Biochemist: The target is the F subunit of the vacuolar-type, proton-transporting two-sector ATPase from Methanomicrobiales, and the binder is a nanobody.
Target sequence: MKVVLLGPQRMVMGFLLGGIHEGYVCEDTEESKKRLEECLVEPDIGIILISQSVADLIPDRVYAARTSPRMIPVVSVIPDEMRRPDTCGV
Starting nanobody: QVQLVESGGGLVQAGDSLRLSCAASGLTDKIYNEGWFRQAPGREREFVASILLFNGSTYGTDSVKGRFAISRDNAKNTMYLQMNSLKPEDTAVYYCAAGEGVTRGDRMNYWGQGTQVTVSS

Predicted complex (target, then binder):
Amino acid sequence: MKVVLLGPQRMVMGFLLGGIHEGYVCEDTEESKKRLEECLVEPDIGIILISQSVADLIPDRVYAARTSPRMIPVVSVIPDEMRRPDTCGV
Amino acid sequence: QVQLVESGGGLVQAGDSLRLSCAASGLTDKIYNEGWFRQAPGREREFVASILLFNGSTYGTDSVKGRFAISRDNAKNTMYLQMNSLKPEDTAVYYCAAGEGVTRGDRMNYWGQGTQVTVSS
């Protein structure tokens, strides 16, 4: 079972180092639709992570995927950048 | 169009080293990943190693870790697989591949024709 990230280049590259199996750099609406549709039909993908910026390009498709009953893969929207005041000391 | 051409295969003895080359042409800005795969007779094609084109990060499967090294000459658009301490079980057709996904594994869009590597005991 694989985890896939759809997002901007910096996010995809950073998440690969953190153990995500694969990602797709999505730069526009059509590419975002294409990649999401491809991932939804792949039998070995169990989790699709979508950056907020990609989700904003295709909100109706993301909503449909997240509300599908009993559908694998699980689709989750995550923020493009994490901002927390208490983490700035690194 | 994307084209990948492997070279450098051959017959070697167990313990020998061999370097494979993959010359790429027609790469687009959508190609983020290149890699090596191999297929022995009667077996499914399996992942060997991959490299990300824009930062040079590499990953190799456990069975070749420490023995094979992937590298890339970006000026020549050529990827290499340095294979050391070859074993008879490394005998296979080796394929280079390129993908539009960023992956540590096997989702590739373009494939070469393959080069035979035979390791005799």
The structures and the binding outcomes here are all computed predictions taken from modelled interfaces; none has been measured.

Biochemist: Numbering runs straight along each chain. Take the starting nanobody as the parent, with Gly101 to Met and Arg107 to Lys, both in CDR3. Does this pair of mutations hurt the binder's predicted binding?

Structural biologist: No, predicted binding is essentially unchanged, so the parent stays. Neither the parent nor the mutant can be placed reliably on the target, so there are no trustworthy contacts to compare. The result says little about either side chain.

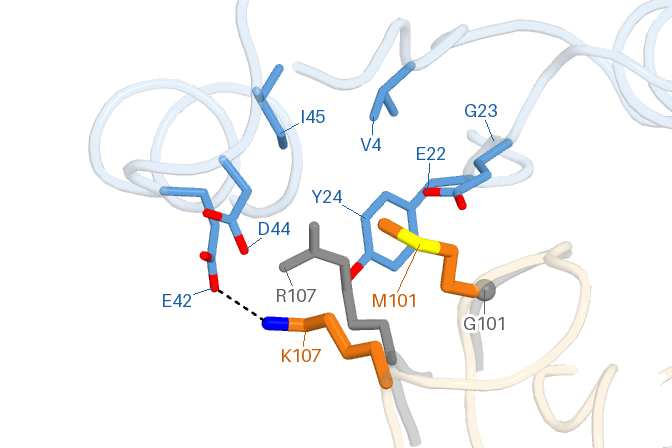
Close-up of the binder mutations Gly101 to Met and Arg107 to Lys, with old side chains in gray, new ones in orange, and target residues including Glu22, Tyr24 and Glu42 in blue. In every panel, a dashed line is a polar contact in that particular model; the discussion ignores those that don't recur across predictions.

Biochemist: Next is Gly101 to Arg alone, on that same parent. Does it make the binder stick better to the target?

Structural biologist: Yes, predicted binding improves by a large margin, and this mutant becomes the new parent. The glycine had no side chain to offer, and its parent had no dependable pose. In the mutant, the binder's Arg101 forms salt bridges with the target's Glu22 and Glu42, and it hydrogen-bonds to Tyr24 while lying against it. The target's Lys2 is also close by, which is a like-charge cost. The likely reason for the gain is that a long, positively charged side chain suits this acidic patch.

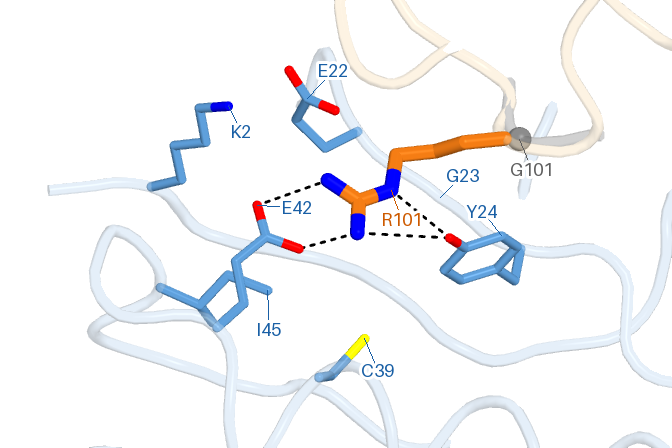
Close-up of the binder mutation Gly101 to Arg, with target residues including Lys2, Glu22, Tyr24 and Glu42.

Biochemist: I'm tempted to drop the next mutant from the panel: Asn55 to Leu in CDR2 with Gly99 to Ser in CDR3. Would that mean missing a better binder?

Structural biologist: No, drop it; predicted binding falls sharply, and the Arg101 parent stays. In the parent, neither Asn55 nor Gly99 makes a lasting contact with the target. The mutant has no reliable pose, so the contacts don't explain the loss. Nor can we tell which mutation is responsible.

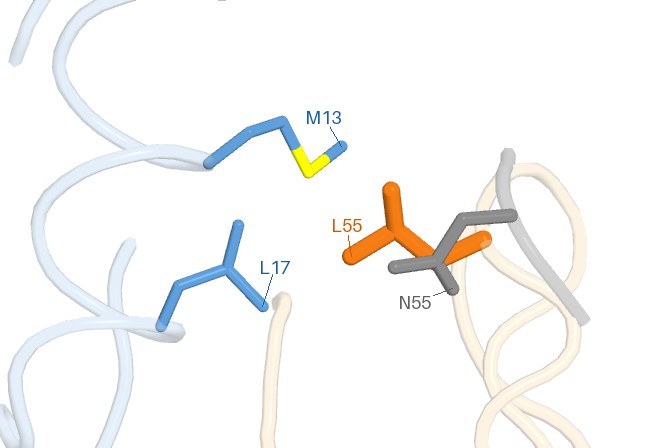
Close-up of the binder mutation Asn55 to Leu, with the target's Met13 and Leu17.

Biochemist: Gly105 to His, in CDR3, is a single mutation. Does it hurt predicted binding?

Structural biologist: Yes, it is predicted to hurt binding, though not as drastically as the last pair, and the parent is kept. Position 105 doesn't reach the target with either residue. The one recorded change is nearby, where the binder's Arg107 ends up close to the target's Lys2. Two positive charges near each other may account for some of the loss, but that is a tentative reading.

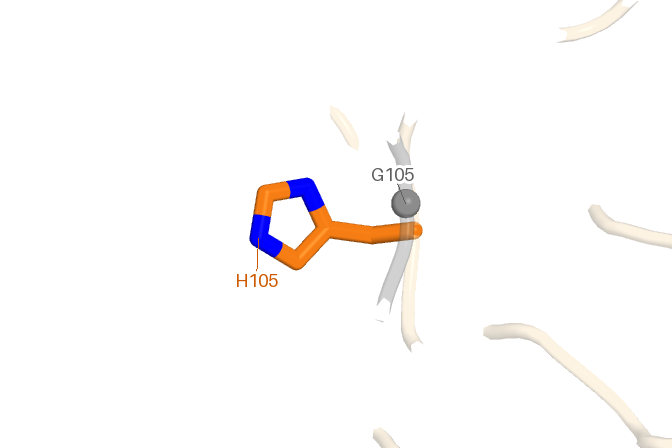
Close-up of the binder mutation Gly105 to His, with no target residue close enough to be drawn.

Biochemist: The next mutant combines Tyr32 to Arg in CDR1 with Arg104 to Gln in CDR3. Does it make the binder stick better?

Structural biologist: No, it makes predicted binding much worse, so the parent is unchanged. In the parent, the binder's Tyr32 rests on the target's Met13 and Val25. Arg32 keeps only the Val25 contact. Meanwhile Arg104, which hydrogen-bonds to the target's His21 and lies against it, gives way to a glutamine that only grazes that histidine. Both positions lose contact, which probably contributes, but the pair can't be separated. A flat aromatic ring does seem a more natural partner for Met13 and Val25 than a charged chain.

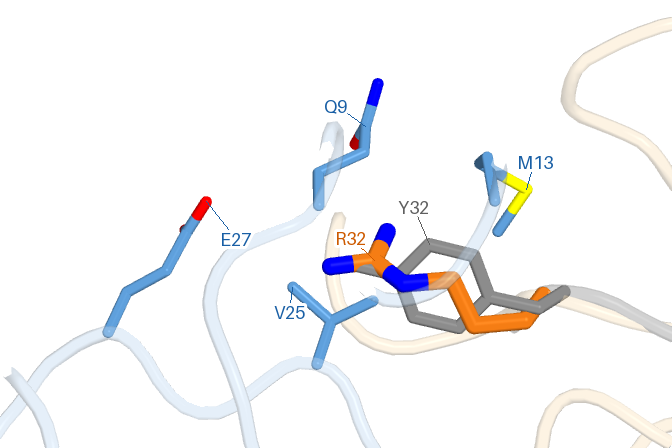
Close-up of the binder mutation Tyr32 to Arg, with target residues including Gln9, Met13 and Val25.

Biochemist: I'm tempted to drop the triple mutant Asn55 to Asp, Arg101 to Val and Asn109 to Asp. Would I be missing a better binder?

Structural biologist: No, drop it; predicted binding declines steeply and the parent stands. Asn55 and Asn109 have no lasting target contact in the parent, whereas Arg101 holds Glu22, Glu42 and Tyr24. Valine has no charge with which to replace those salt bridges, so its arrival is a plausible cause. The mutant has no dependable pose, however, and the two new aspartates may also matter.

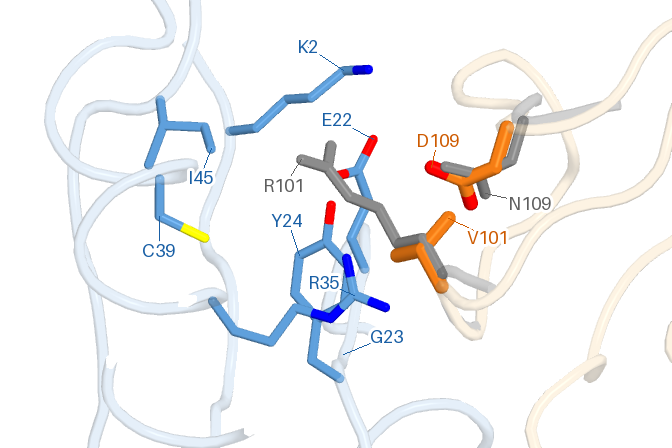
Close-up of the binder mutations Arg101 to Val and Asn109 to Asp, with target residues including Lys2, Glu22 and Tyr24.

Biochemist: Now Asn33 to Met in CDR1, together with Arg101 to Gly. Does this mutant hurt predicted binding?

Structural biologist: Yes, it hurts predicted binding badly, and the parent remains. Glycine at 101 restores the starting residue and removes the side chain that meets Glu22, Glu42 and Tyr24. That fits the large gain predicted when arginine was introduced there by itself. Asn33 doesn't touch the target in the parent, and the mutant's pose is unreliable, so any effect of Met33 is unknown.

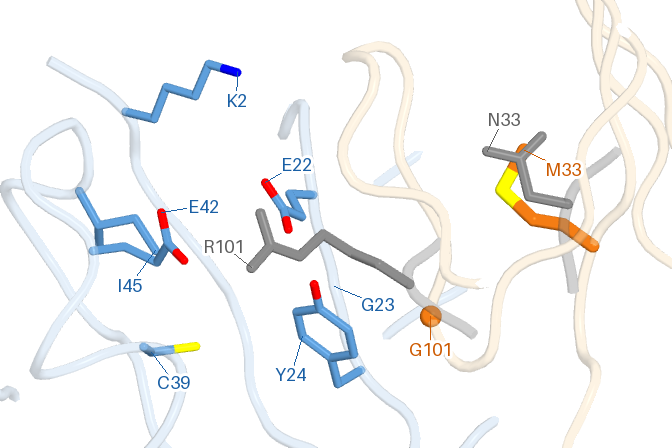
Close-up of the binder mutations Arg101 to Gly and Asn33 to Met, with target residues including Glu22, Tyr24 and Glu42.

Biochemist: Another triple: Asn33 to Thr in CDR1, with Leu52 to Asn and Asn55 to Leu in CDR2. Does it make the binder stick better to the target?

Structural biologist: Yes, predicted binding is far better, and this triple mutant becomes the parent. The clearest new contact is the binder's Leu55 resting on the target's Met13, where Asn55 touched nothing. Asn52 brushes Met13 and Leu16, while Leu52 had only brushed Leu16. Thr33, like Asn33, makes no lasting contact. A greasy leucine beside a methionine is sensible chemistry, but Leu55 can't take the credit alone: the same mutation was in the failed pair with Ser99.

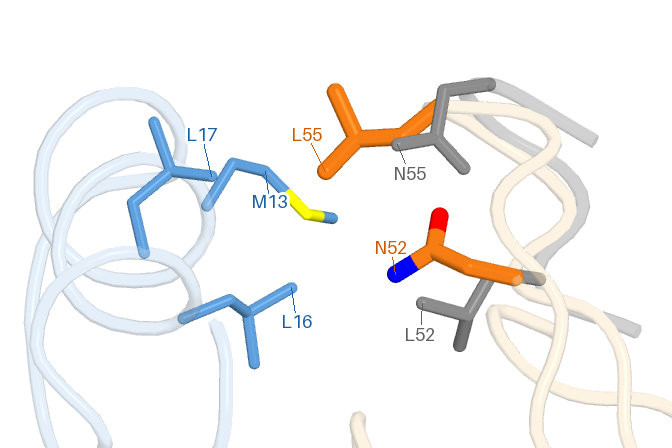
Close-up of the binder mutations Leu52 to Asn and Asn55 to Leu, with the target's Met13, Leu16 and Leu17.

Biochemist: I'm tempted to drop Phe54 to Arg in CDR2 with Thr103 to Ser in CDR3. Would that mean missing a better binder?

Structural biologist: Yes, keep it; it is predicted to bind better, and it becomes the new parent. The contacts don't show why. Phe54 sits against the target's Gln9 and Met13, while Arg54 keeps only Met13. Thr103 hydrogen-bonds to Glu22, while Ser103 merely skims His21 and Glu22. On paper that is a thinner set of contacts, and the two mutations came together, so neither gets the credit.

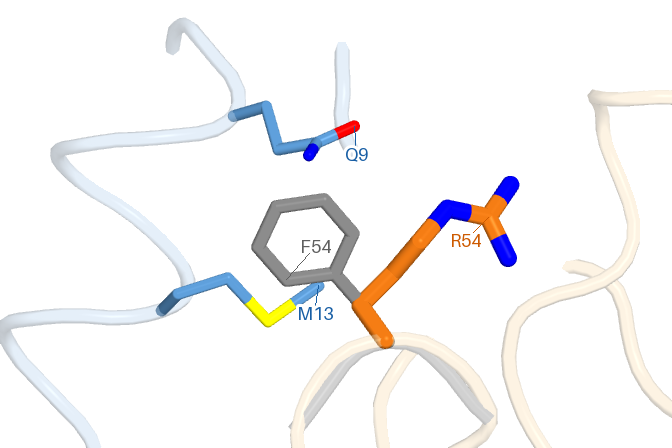
Close-up of the binder mutation Phe54 to Arg, with the target's Gln9 and Met13.

Biochemist: The next mutant has Leu53 to Trp, Arg54 to Phe and Ser103 to Thr. Does it hurt predicted binding?

Structural biologist: Yes, it hurts predicted binding severely, and the parent is kept. Phe54 regains Gln9 alongside Met13, Thr103 regains its hydrogen bond to Glu22, and the binder's Val102 now also touches Gly23. The contacts look fuller, so they don't explain the loss. Two of the mutations simply restore the previous parent's residues, which makes Trp53 a suspect. It touches nothing on the target, as Leu53 did, so its bulk may be unwelcome for reasons the contacts don't reveal.

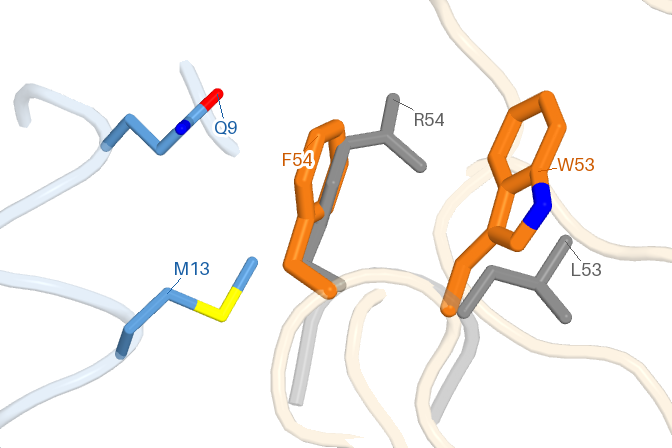
Close-up of the binder mutations Arg54 to Phe and Leu53 to Trp, with the target's Gln9 and Met13.

Biochemist: Arg101 to Trp is a single mutation. Does it make the binder stick better?

Structural biologist: No, predicted binding becomes far worse, and the parent stays. Arg101 has its salt bridges to Glu22 and Glu42 and its contact with Tyr24, and the tryptophan mutant has no reliable pose at all. Tryptophan is large and aromatic but uncharged, so it can't answer the two glutamates. Since nothing else changes, the loss belongs to this position.

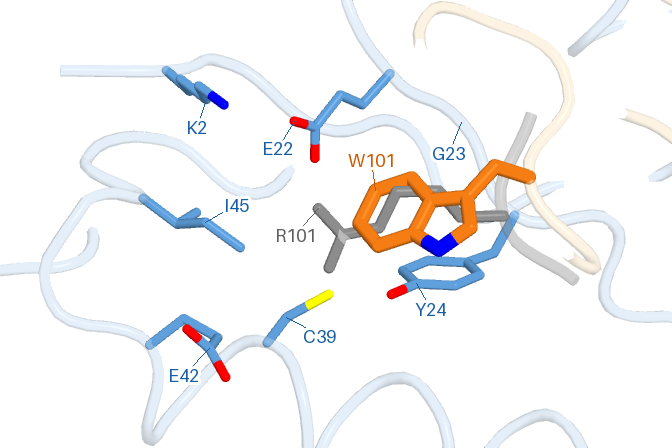
Close-up of the binder mutation Arg101 to Trp, with target residues including Glu22, Tyr24 and Glu42.

Biochemist: I'm tempted to drop Ser103 to Arg, also on its own. Would I miss a better binder?

Structural biologist: No, drop it; predicted binding falls a long way and the parent is unchanged. Ser103 only skims His21 and Glu22, so a positive charge near that glutamate might look attractive. Instead the mutant loses its dependable pose. The likeliest reading is that the small serine fits here and a long arginine doesn't.

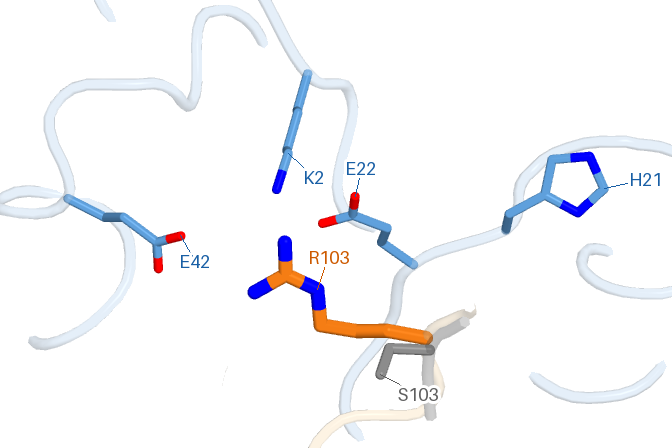
Close-up of the binder mutation Ser103 to Arg, with the target's Lys2, His21, Glu22 and Glu42.

Biochemist: Ser103 to Tyr with Asp106 to Leu, both in CDR3. Does this mutant hurt predicted binding?

Structural biologist: Yes, markedly, so the parent stays. The binder's Asp106 forms a salt bridge with the target's Lys2, and it also lies against Glu22 despite the matching charge. Leucine can't form that salt bridge, and tyrosine is another large residue at 103. Either could be behind the unreliable pose, and this mutant doesn't separate them.

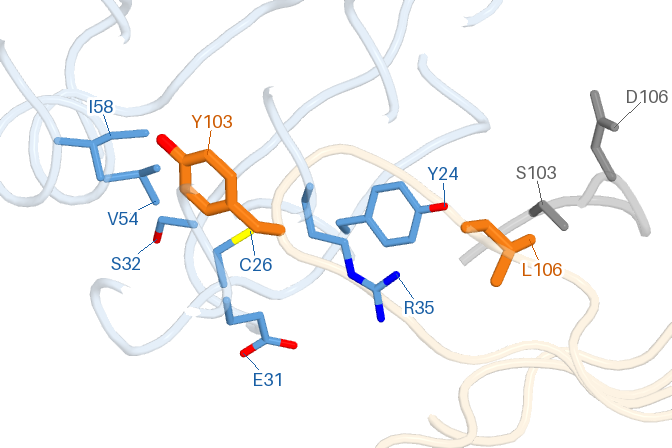
Close-up of the binder mutations Asp106 to Leu and Ser103 to Tyr, laid onto the parent's pose, with target residues including Tyr24, Glu31 and Arg35.

Biochemist: Next, Arg54 to Val in CDR2 with Val102 to Thr in CDR3. Does it make the binder stick better?

Structural biologist: No, predicted binding is much worse, and the parent is retained. Val102 nestles against the target's Val12, Met13 and Leu16, and its backbone hydrogen-bonds with the backbone of Gly23. Threonine is about the same size but more polar, so it probably suits that greasy surface less well. Arg54, which rests on Met13, is lost too, and the mutant's pose can't be trusted, so the blame stays shared.

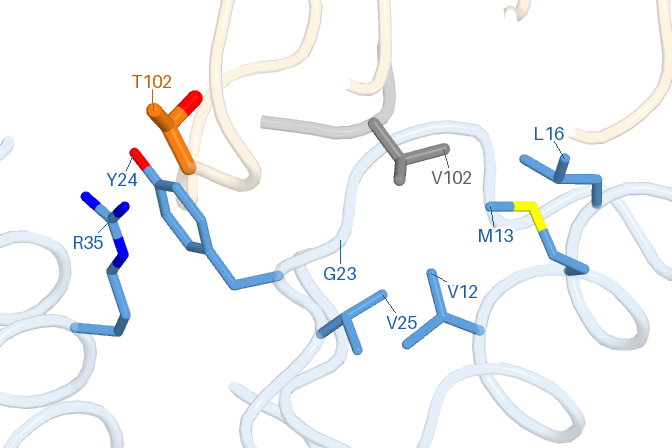
Close-up of the binder mutation Val102 to Thr, laid onto the parent's pose, with target residues including Val12, Met13, Leu16 and Gly23.

Biochemist: I'm tempted to drop the triple Asn52 to Leu, Arg54 to Phe and Arg101 to Val. Would that lose a better binder?

Structural biologist: No, drop it; predicted binding drops heavily and the parent holds. This mutant does show its contacts. Leu52 settles on Leu16, Phe54 stays on Met13, and the binder's Tyr32 and Leu55 pick up Gln9 and Leu17. Val101 still touches Glu22 and Tyr24, but the salt bridges and hydrogen bond are gone, and Arg104 no longer lies against His21. Extra greasy contact apparently doesn't make up for the lost charge pairing, though three mutations share the result.

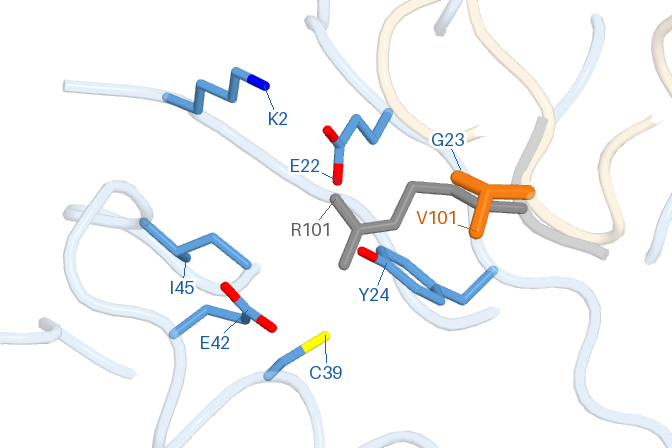
Close-up of the binder mutation Arg101 to Val, with target residues including Glu22, Tyr24 and Glu42.

Biochemist: Lys30 to Ile, in CDR1, by itself. Does it hurt predicted binding?

Structural biologist: Yes, it hurts predicted binding badly, and the parent stays. The binder's Lys30 forms a salt bridge with the target's Glu31. Isoleucine has no charge to offer and just grazes Arg35. Losing that charge pair is the likely cause, and no other mutation clouds the picture.

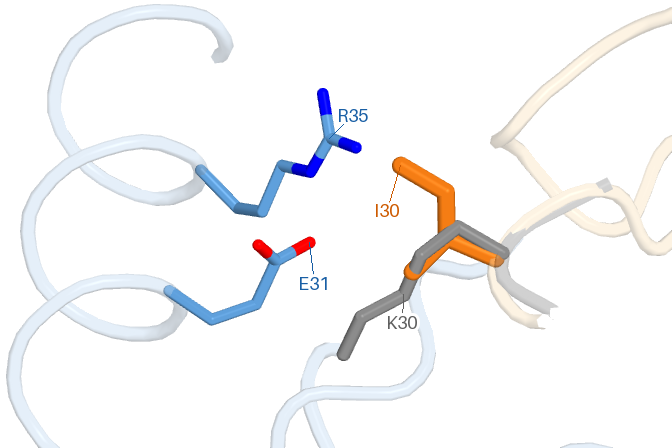
Close-up of the binder mutation Lys30 to Ile, with the target's Glu31 and Arg35.

Biochemist: Which design finishes as the overall best?

Structural biologist: The parent carrying Thr33, Asn52, Arg54, Leu55, Arg101 and Ser103, which is predicted to bind far better than the starting nanobody.
Final nanobody: QVQLVESGGGLVQAGDSLRLSCAASGLTDKIYTEGWFRQAPGREREFVASINLRLGSTYGTDSVKGRFAISRDNAKNTMYLQMNSLKPEDTAVYYCAAGERVSRGDRMNYWGQGTQVTVSS

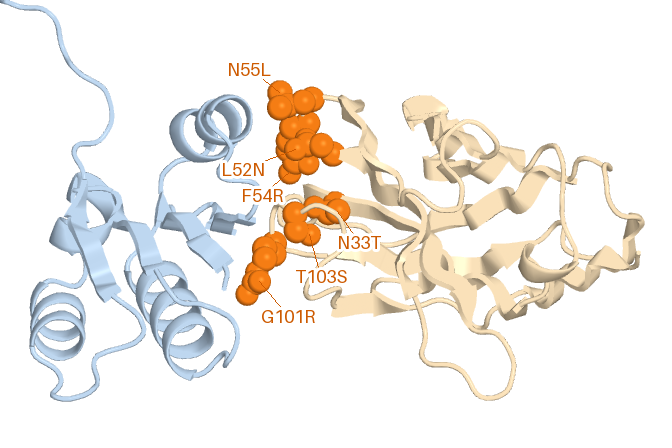
The whole final complex, with the target in pale blue, the binder in pale orange, and the side chains that differ from the start as orange spheres.

Biochemist: So what does this target want from a binder?

Structural biologist: The predictions favor matched charges around a greasy center. The firmest lesson is arginine at 101, facing Glu22, Glu42 and Tyr24: it brought a large gain alone, and tryptophan in its place brought a large loss. Lysine at 30, facing Glu31, is also backed by a single mutation. Position 103 favors something small: serine, or threonine as in earlier parents, but not arginine, and probably not tyrosine.

Other preferences are less certain because mutations came together. They include valine at 102 against Val12, Met13 and Leu16, leucine at 55 and tyrosine at 32 near Met13, aspartate at 106 for Lys2, and arginine at 104 for His21. Arginine at 54 belongs to the best design, but its own contribution is unproven. In the final model, the binder's Glu100 also pairs with Arg35 and its Arg107 with Glu42, though neither pairing was tested there.

What to avoid is trading the charged residues at 101 or 30 for greasy ones, putting bulk at 103, or replacing Gly105 with histidine. Tryptophan at 53 is also suspect.